# Side-chain replacements in a nanobody against a DUF2716 protein

A site that mixes nonpolar side chains, charged groups and exposed backbone poses a problem of matching: a binder must displace water from the greasy parts without leaving polar groups buried and unpaired. Here the site spanned helices, strands and loops of a DUF2716 domain-containing protein from Streptomycetaceae, and the binder was a nanobody. All structures and outcomes below are computed predictions that have not been verified by measurement.

Target sequence: MGEPRRPEESPLFAPFAELVRVAHAEPLLRQLYPWTGMWELHFSRCTEIRHTWDIPYIGTLGDGRYCVEGPCRTSPRIAETDNAQAAVTIVIDHLPPHCGPAFIGNAEELAAYERAQDSR

Starting nanobody: EVQLVESGGGLVQPGGSLRLSCAASGFTFSDYDMSWVRQAPGKGLEWIGRILFLGFPFYNPSLKSLVTISRDNSKNTLYLQMNSLRAEDTATYYCARSDFGSGGEPDIWGQGTTVTVSS

Backbone model:
């Protein structure tokens, strides 16, 4: 219990590492605020809390496949696939309008900024 | 006890470079995404970037060409390399750990290390 656990020992490590590598190759995702946990990959359009929850996220299934979830935790699952690129492509296809570089601020500030830009 | 301790700050001339370190202890460093954030005097916090636990860095686009974030899980250390420093890079630099349960929100911060860019 007191020994550090290394992520490389998880059977989810290799599929998740592949997923992150594929996502990182995408310019549209590299400009966003990423976060991970529980073998899920998430993206926020802003850098401060509260983060946005308007981009689907990708989870790693125990059998080496991926699921595309969201954008909210209560949303129905979008897809399951054994292909990391396919999962990442679905996320890109579901990016919200005007999804640009990560905004320095929180989700409320981002919404206000976007409203000002769109109402012109 | 969970701790993050930044070091490597100091006085540097414009055009110079610095490498900041963030030593982590009290938790399994290799499991966590980590961030660098800075605060210039009298200003708010500015996100520099994050590096995922697997070593893939994502950057504030306005700083991407000036900084490099890396990690060495064997040394429990996060790094920030800064190049071509200018006066506006004068700030206190913080590292932070993110907690998954809070939607990736930083939950542990270091005390910060101060970088002053001046002639």
């Amino acid at each position: 219990m007191g020994e550090p656990r290394r992520p490389e020992e998880s059977p989810l490590f290799a599929p998740f590492a592949e997923l992150v590598r594929v996502a990182h190759a995408e310019p549209l995702l590299r400009q966003l605020y990423p976060w991970t946990g529980m073998w899920e990959l998430h993206f926020s359009r802003c850098t401060e809390i509260r983060h946005t929850w308007d981009i689907p996220y990708i989870g790693t299934l125990g059998d080496g496949r991926y699921c595309v979830e969201g954008p909210c935790r209560t949303s129905p699952r979008i897809a399951e696939t054994d292909n990391a690129q396919a999962a990442v492509t679905i996320v890109i296809d579901h990016l919200p309008p005007h999804c640009g570089p990560a905004f320095i601020g929180n989700a409320e500030e981002l919404a206000a900024y976007e409203r000002a830009q769109d109402s012109r | 006890e969970v701790q993050l301790v930044e070091s490597g700050g100091g006085l540097v001339q414009p055009g110079g470079s610095l490498r900041l370190s963030c030593a982590a202890s009290g938790f399994t460093f290799s499991d966590y995404d980590m961030s660098w954030v800075r605060q210039a005097p009298g200003k708010g916090l500015e996100w520099i970037g994050r590096i995922l636990f697997l070593g893939f860095p994502f950057y504030n686009p306005s700083l991407k060409s000036l900084v490099t974030i890396s990690r060495d899980n064997s040394k429990n250390t996060l790094y920030l390399q800064m190049n071509s420093l200018r006066a506006e890079d004068t700030a206190t630099y913080y590292c932070a750990r993110s907690d998954f349960g809070s939607g990736g929100e930083p939950d542990i911060w270091g005390q910060g290390t101060t970088v002053t860019v001046s002639s």

Residues are numbered sequentially along each chain, not by an antibody scheme. In the starting model, the binder's CDR2 loop lay against the target's helices and the strand around P34, while CDR1 and CDR3 reached that strand and nearby loops. Each mutant was made from, and compared with, the best design so far, called the incumbent.

## 1. F53T and P106G

Within the binder, the F53T and P106G replacements decreased predicted affinity for the target. Binder F53 had rested on target P7 and F16, whereas threonine found no lasting partner, and binder F58 also lost target L29. Position 106 made no steady contact in either form. The missing aromatic surface was a plausible cause, although glycine may also have loosened CDR3.

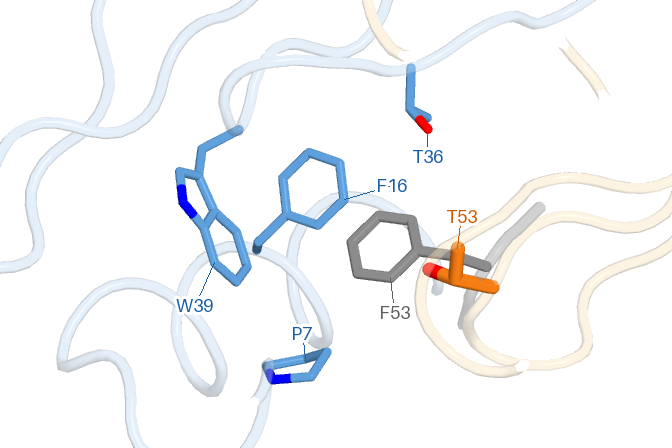
Binder F53T is shown with the old side chain in gray, the new one in orange, and target P7, F16, T36 and W39 in blue. Throughout, dashed lines are the polar contacts of just the one model drawn; the text goes by what most predictions agree on, which may be fewer bonds.

## 2. F53K and F58H

With F53K and F58H, predicted binding weakened sharply. Binder F58 had occupied a pocket lined by target H24, L29, R30, P34 and F43, and F53 had covered target P7 and F16. The mutant could not be placed reliably on the target. Both replacements put polar groups at largely nonpolar contacts, so either could have been responsible.

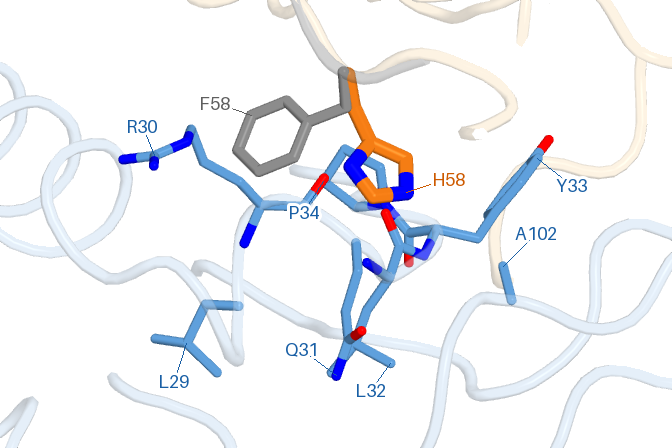
Binder F58H is laid onto the incumbent's pose, near target L29, R30, Y33 and P34.

## 3. S30G and F58R

What S30G and F58R did to modelled binding was weaken it greatly. No dependable arrangement of the complex emerged. Binder S30 had only grazed target R6 and P7, which made a charge in the pocket formerly holding F58 the likelier cause, though the two effects were not separated.

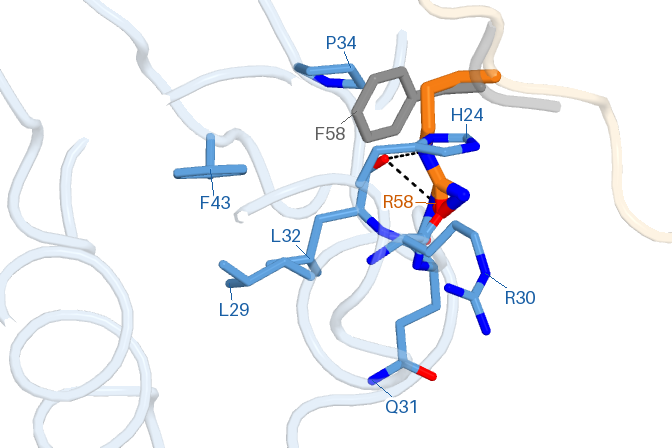
Binder F58R is shown with target H24, L29, R30, P34 and F43.

## 4. D33Y and R50L

The D33Y and R50L replacements greatly decreased the binder's expected affinity. Binder D33 had hydrogen-bonded to the side chain and backbone of target T36. Binder R50 had lain against target Y33 and P34, bonding to the former and to the backbone of the latter. Leucine cannot form such bonds, and tyrosine is much bulkier than aspartate, so the polar pairing with this strand was probably disrupted. The mutant's position on the target remained uncertain.

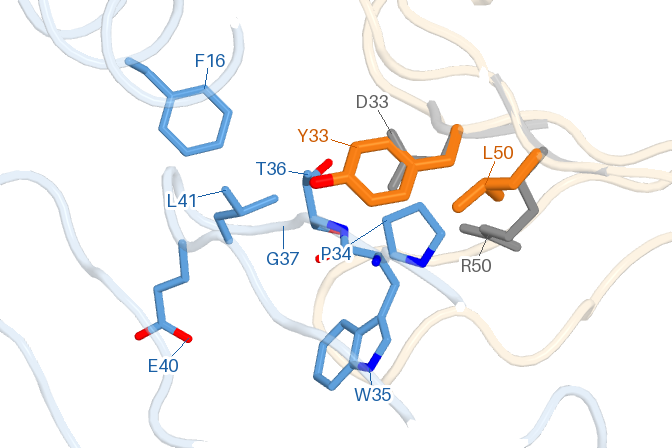
Binder R50L and D33Y are laid onto the incumbent's pose, beside target P34, W35, T36 and G37.

## 5. L54H

With L54H alone, computed binding fell steeply. Leucine had sat on a wholly nonpolar patch formed by target F13, F16, A17 and V20, and the histidine mutant had no convincing fit. A polar ring buried there would presumably give up water without gaining hydrogen bonds in return.

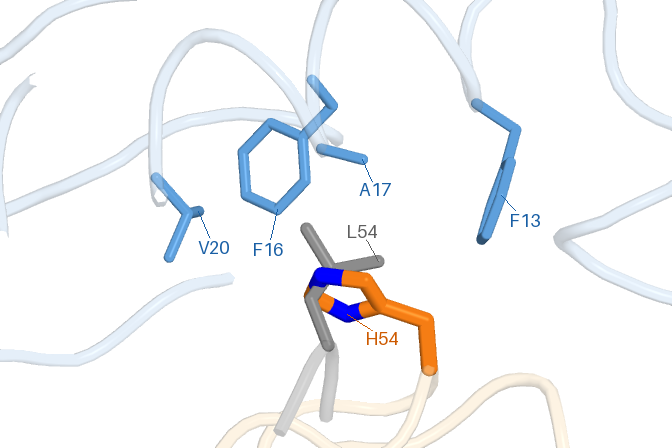
Binder L54H is shown with target F13, F16, A17 and V20.

## 6. F58M

The predicted effect of F58M was to weaken binding severely. The ring that had lain among target H24, P34 and F43 was gone, and the complex could no longer be modelled with confidence. Since methionine is also nonpolar, the pocket appeared to need the flat, rigid bulk of phenylalanine as well as its hydrophobicity.

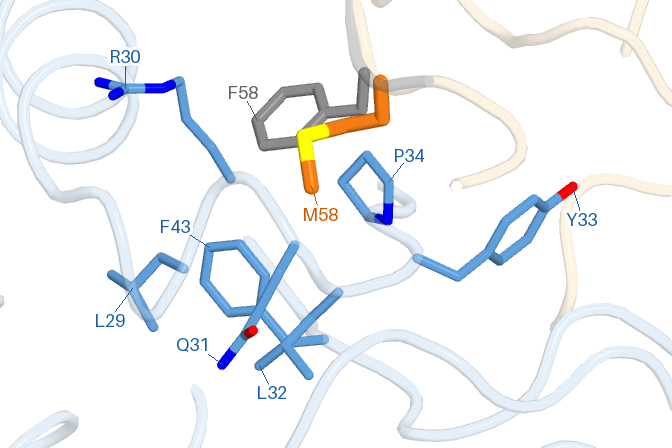
Binder F58M is shown with target L29, R30, P34 and F43.

## 7. L52H and G103S

Within the binder, L52H and G103S strongly decreased predicted affinity. Binder L52 had contacted target P34 and T36, and the G103 backbone had hydrogen-bonded to target H51. Histidine may have been too polar for the first site, or serine may have restricted the loop's shape, but there was no trustworthy structure to decide between them.

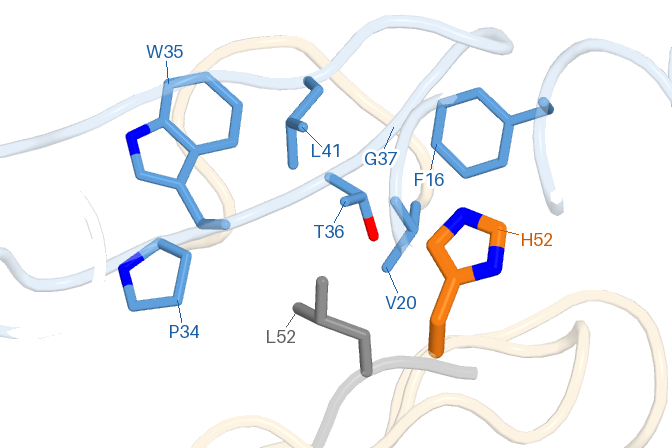
Binder L52H is shown with target V20, P34, W35 and T36.

## 8. R50W and G103V

With R50W and G103V, modelled binding became far weaker, and the starting design remained the incumbent. The mutant had no well-defined placement. Tryptophan was unlikely to reproduce arginine's hydrogen bonds to target Y33 and P34, while valine could have distorted the binder backbone that met target H51.

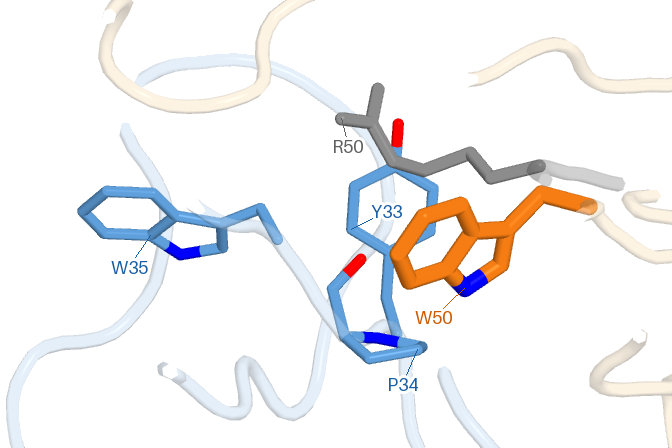
Binder R50W is shown with target Y33, P34 and W35.

## 9. L54V and S102G

What L54V and S102G did to predicted binding was strengthen it greatly, and this mutant became the incumbent. Valine kept target F13, A17 and V20 but gave up F16. Binder L52 gained target V20, and binder F58 lost target L29. Position 102 had no steady contact before or after. A shorter side chain may have let CDR2 settle differently, or glycine may have relaxed CDR3, but the contacts did not account for so large a gain.

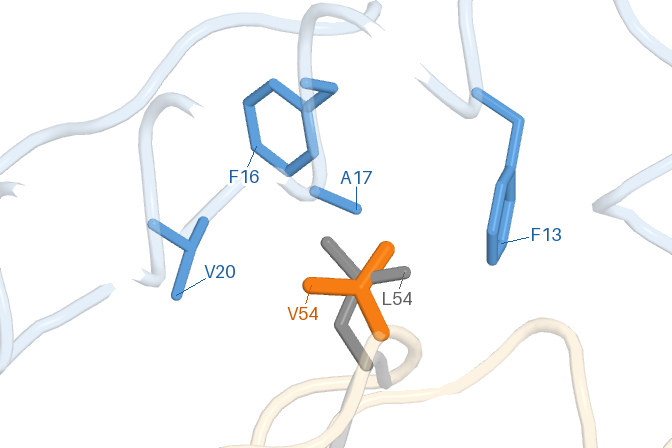
Binder L54V is shown with target F13, F16, A17 and V20.

## 10. F56D

The F56D replacement decreased the binder's computed affinity. Phenylalanine had stretched across target V20, R21 and H24. Aspartate retained V20 and H24 but lost R21, forming no salt bridge despite its opposite charge. A backbone hydrogen bond from binder G104 to target Y33 also disappeared. The target arginine seemed to serve as a packing surface more than as a charge partner.

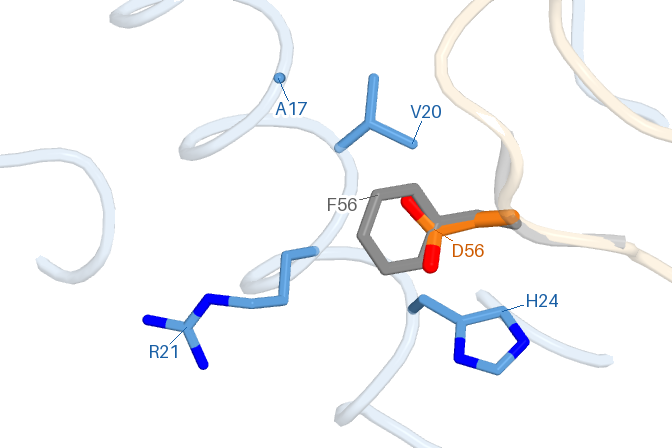
Binder F56D is shown with target A17, V20, R21 and H24.

## 11. F58W

With F58W, predicted binding improved, and the replacement joined L54V and S102G in the incumbent. Tryptophan preserved the contacts with target H24, R30, P34 and F43, added A23 and recovered L29. The larger aromatic ring probably filled the pocket more completely, outweighing the loss of the bond between binder G104 and target Y33.

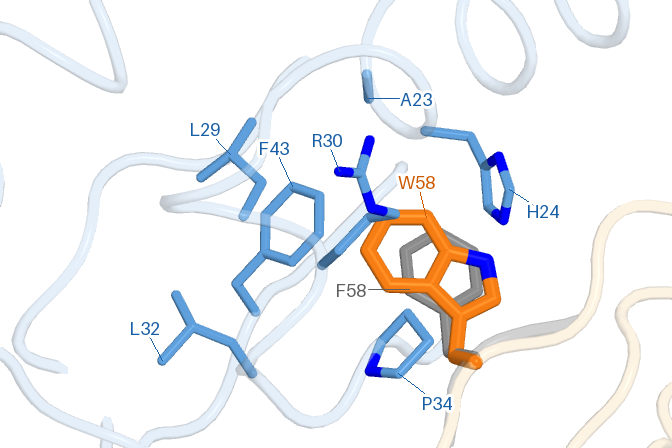
Binder F58W is shown with target A23, H24, L29, R30, P34 and F43.

## 12. V54I and F56L

The modelled effect of V54I and F56L was to weaken binding sharply. Both new side chains touched the same target residues as before. However, binder R50 no longer packed against target P34, and binder W58 traded its packing with target A23 and L29 for contact with V20 and a hydrogen bond to the L29 backbone. Small changes in shape may thus have shifted neighboring residues.

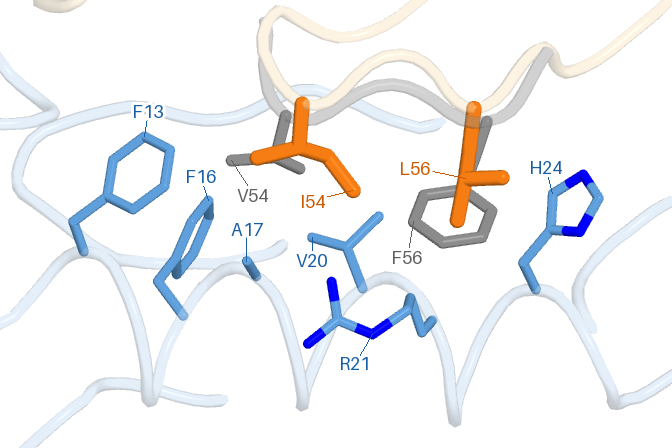
Binder V54I and F56L are shown with target F13, A17, V20, R21 and H24.

## 13. F53I and F56L

Within the binder, F53I and F56L greatly decreased expected affinity. In the incumbent, F53 reached target P7, F13, F16 and W39, whereas isoleucine reached only P7 and F13. Position 56 kept its partners, but binder L52 lost target P34 and T36. Binder W58 again gained target V20 and bonded to the L29 backbone in place of packing there. The smaller side chains probably left CDR2 less well seated.

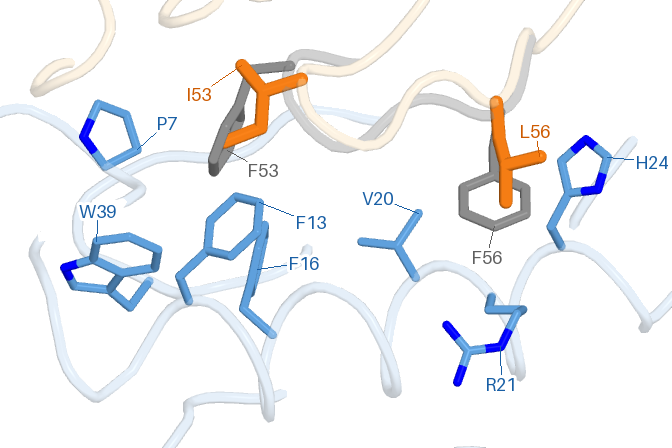
Binder F53I and F56L are shown with target P7, F13, F16, V20, R21, H24 and W39.

## 14. G103R

With G103R, predicted binding held roughly steady, and the incumbent was retained. Glycine had only brushed target W35, I49 and H51, while arginine lay against W35. Binder W58 shifted as in the previous mutant. The added contact brought no evident benefit, perhaps because ordering a long, flexible side chain carries its own cost.

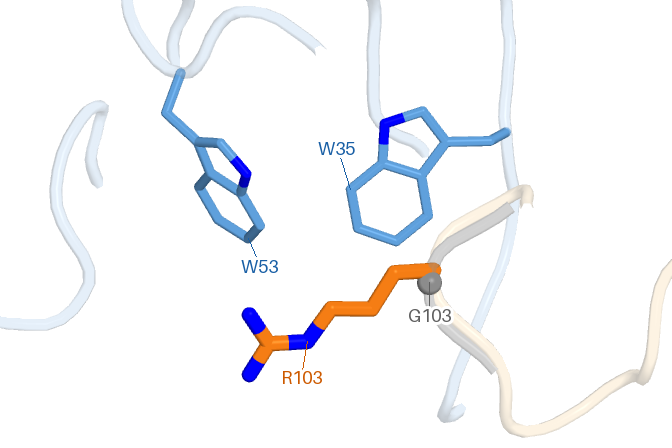
Binder G103R is shown with target W35 and W53.

## 15. P57A and G103R

What P57A and G103R did to computed binding was leave it about as it was, and neither was kept. Alanine preserved the hydrogen bond to target H24, which came from the binder's backbone and did not require proline. Binder R103 again met target W35, this time near the like charge of target R73, with no clear net penalty.

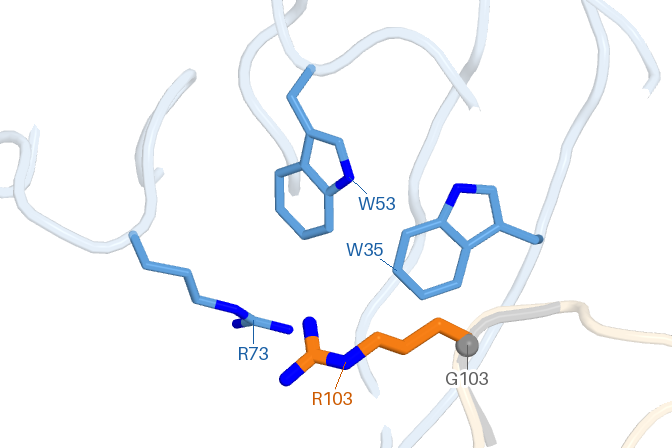
Binder G103R is shown with target W35, W53 and R73.

## 16. W58R and G102D

The W58R and G102D replacements severely decreased predicted affinity, leaving no credible model of the complex. Binder W58 had filled the pocket around target L29 and F43, whereas G102 had only skimmed target W35, T36 and G37. As in mutant 3, arginine in the pocket was the likelier cause, although aspartate may have contributed.

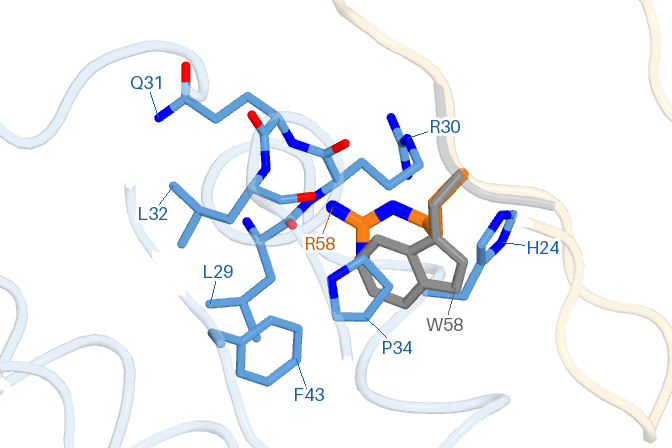
Binder W58R is laid onto the incumbent's pose, among target H24, L29, R30, P34 and F43.

## 17. F56L

With F56L alone, modelled binding weakened. Leucine still touched target V20, R21 and H24, and binder D31 gained packing against target R6, so the contacts did not explain the decline. A flat ring may simply have covered this helix better. The larger losses in mutants 12 and 13 suggested that V54I and F53I had each added a cost alongside F56L.

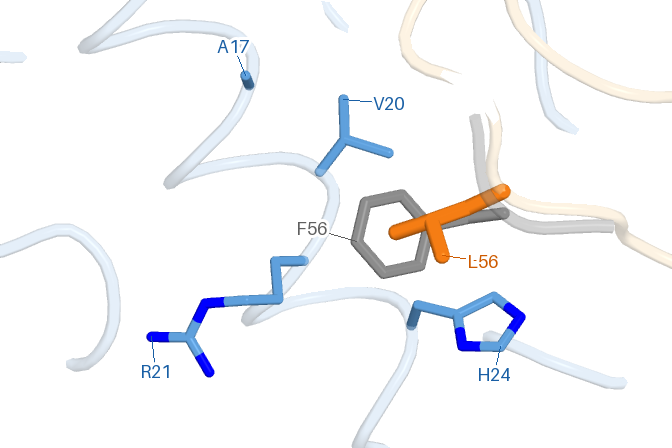
Binder F56L is shown with target A17, V20, R21 and H24.

## The final design and the target's preferences

The best design was mutant 11, which carried L54V, F58W and S102G. Its interface was modelled with confidence, and it was predicted to bind far better than the starting nanobody.

Final sequence: EVQLVESGGGLVQPGGSLRLSCAASGFTFSDYDMSWVRQAPGKGLEWIGRILFVGFPWYNPSLKSLVTISRDNSKNTLYLQMNSLRAEDTATYYCARSDFGGGGEPDIWGQGTTVTVSS

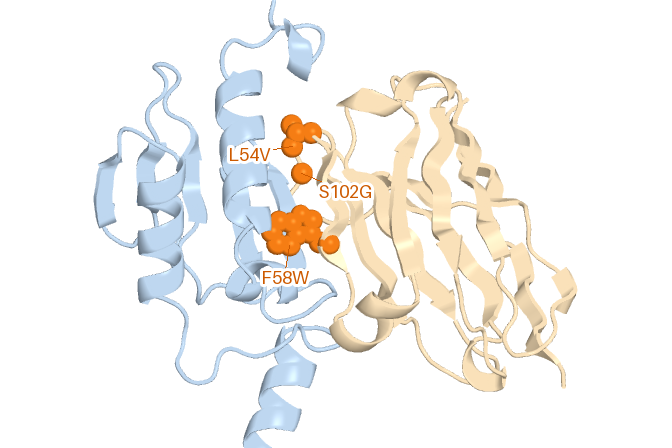
The final complex is shown with the target in pale blue, the binder in pale orange, and the side chains that differ from the start as orange spheres.

The predictions favored an interface carried by nonpolar CDR2 side chains. Binder position 58 did best with a large aromatic ring in the pocket around target H24, P34 and F43, tryptophan surpassing phenylalanine. Phenylalanine was preferred at binder position 53, against target P7 and F16, and at 56, across target V20, R21 and H24. Binder position 54 suited a compact aliphatic residue, although valine was tested only together with glycine at 102.

Beside this core, the models supported keeping binder D33 and R50 as hydrogen-bonding partners for the target strand, and L52 as nonpolar packing, though each was replaced only in a double mutant. Binder positions 57 and 103 tolerated alanine and arginine, respectively, without gain. The replacements to avoid were those that put polar or charged groups on the nonpolar patches, or exchanged the CDR2 aromatic rings for smaller side chains, even hydrophobic ones.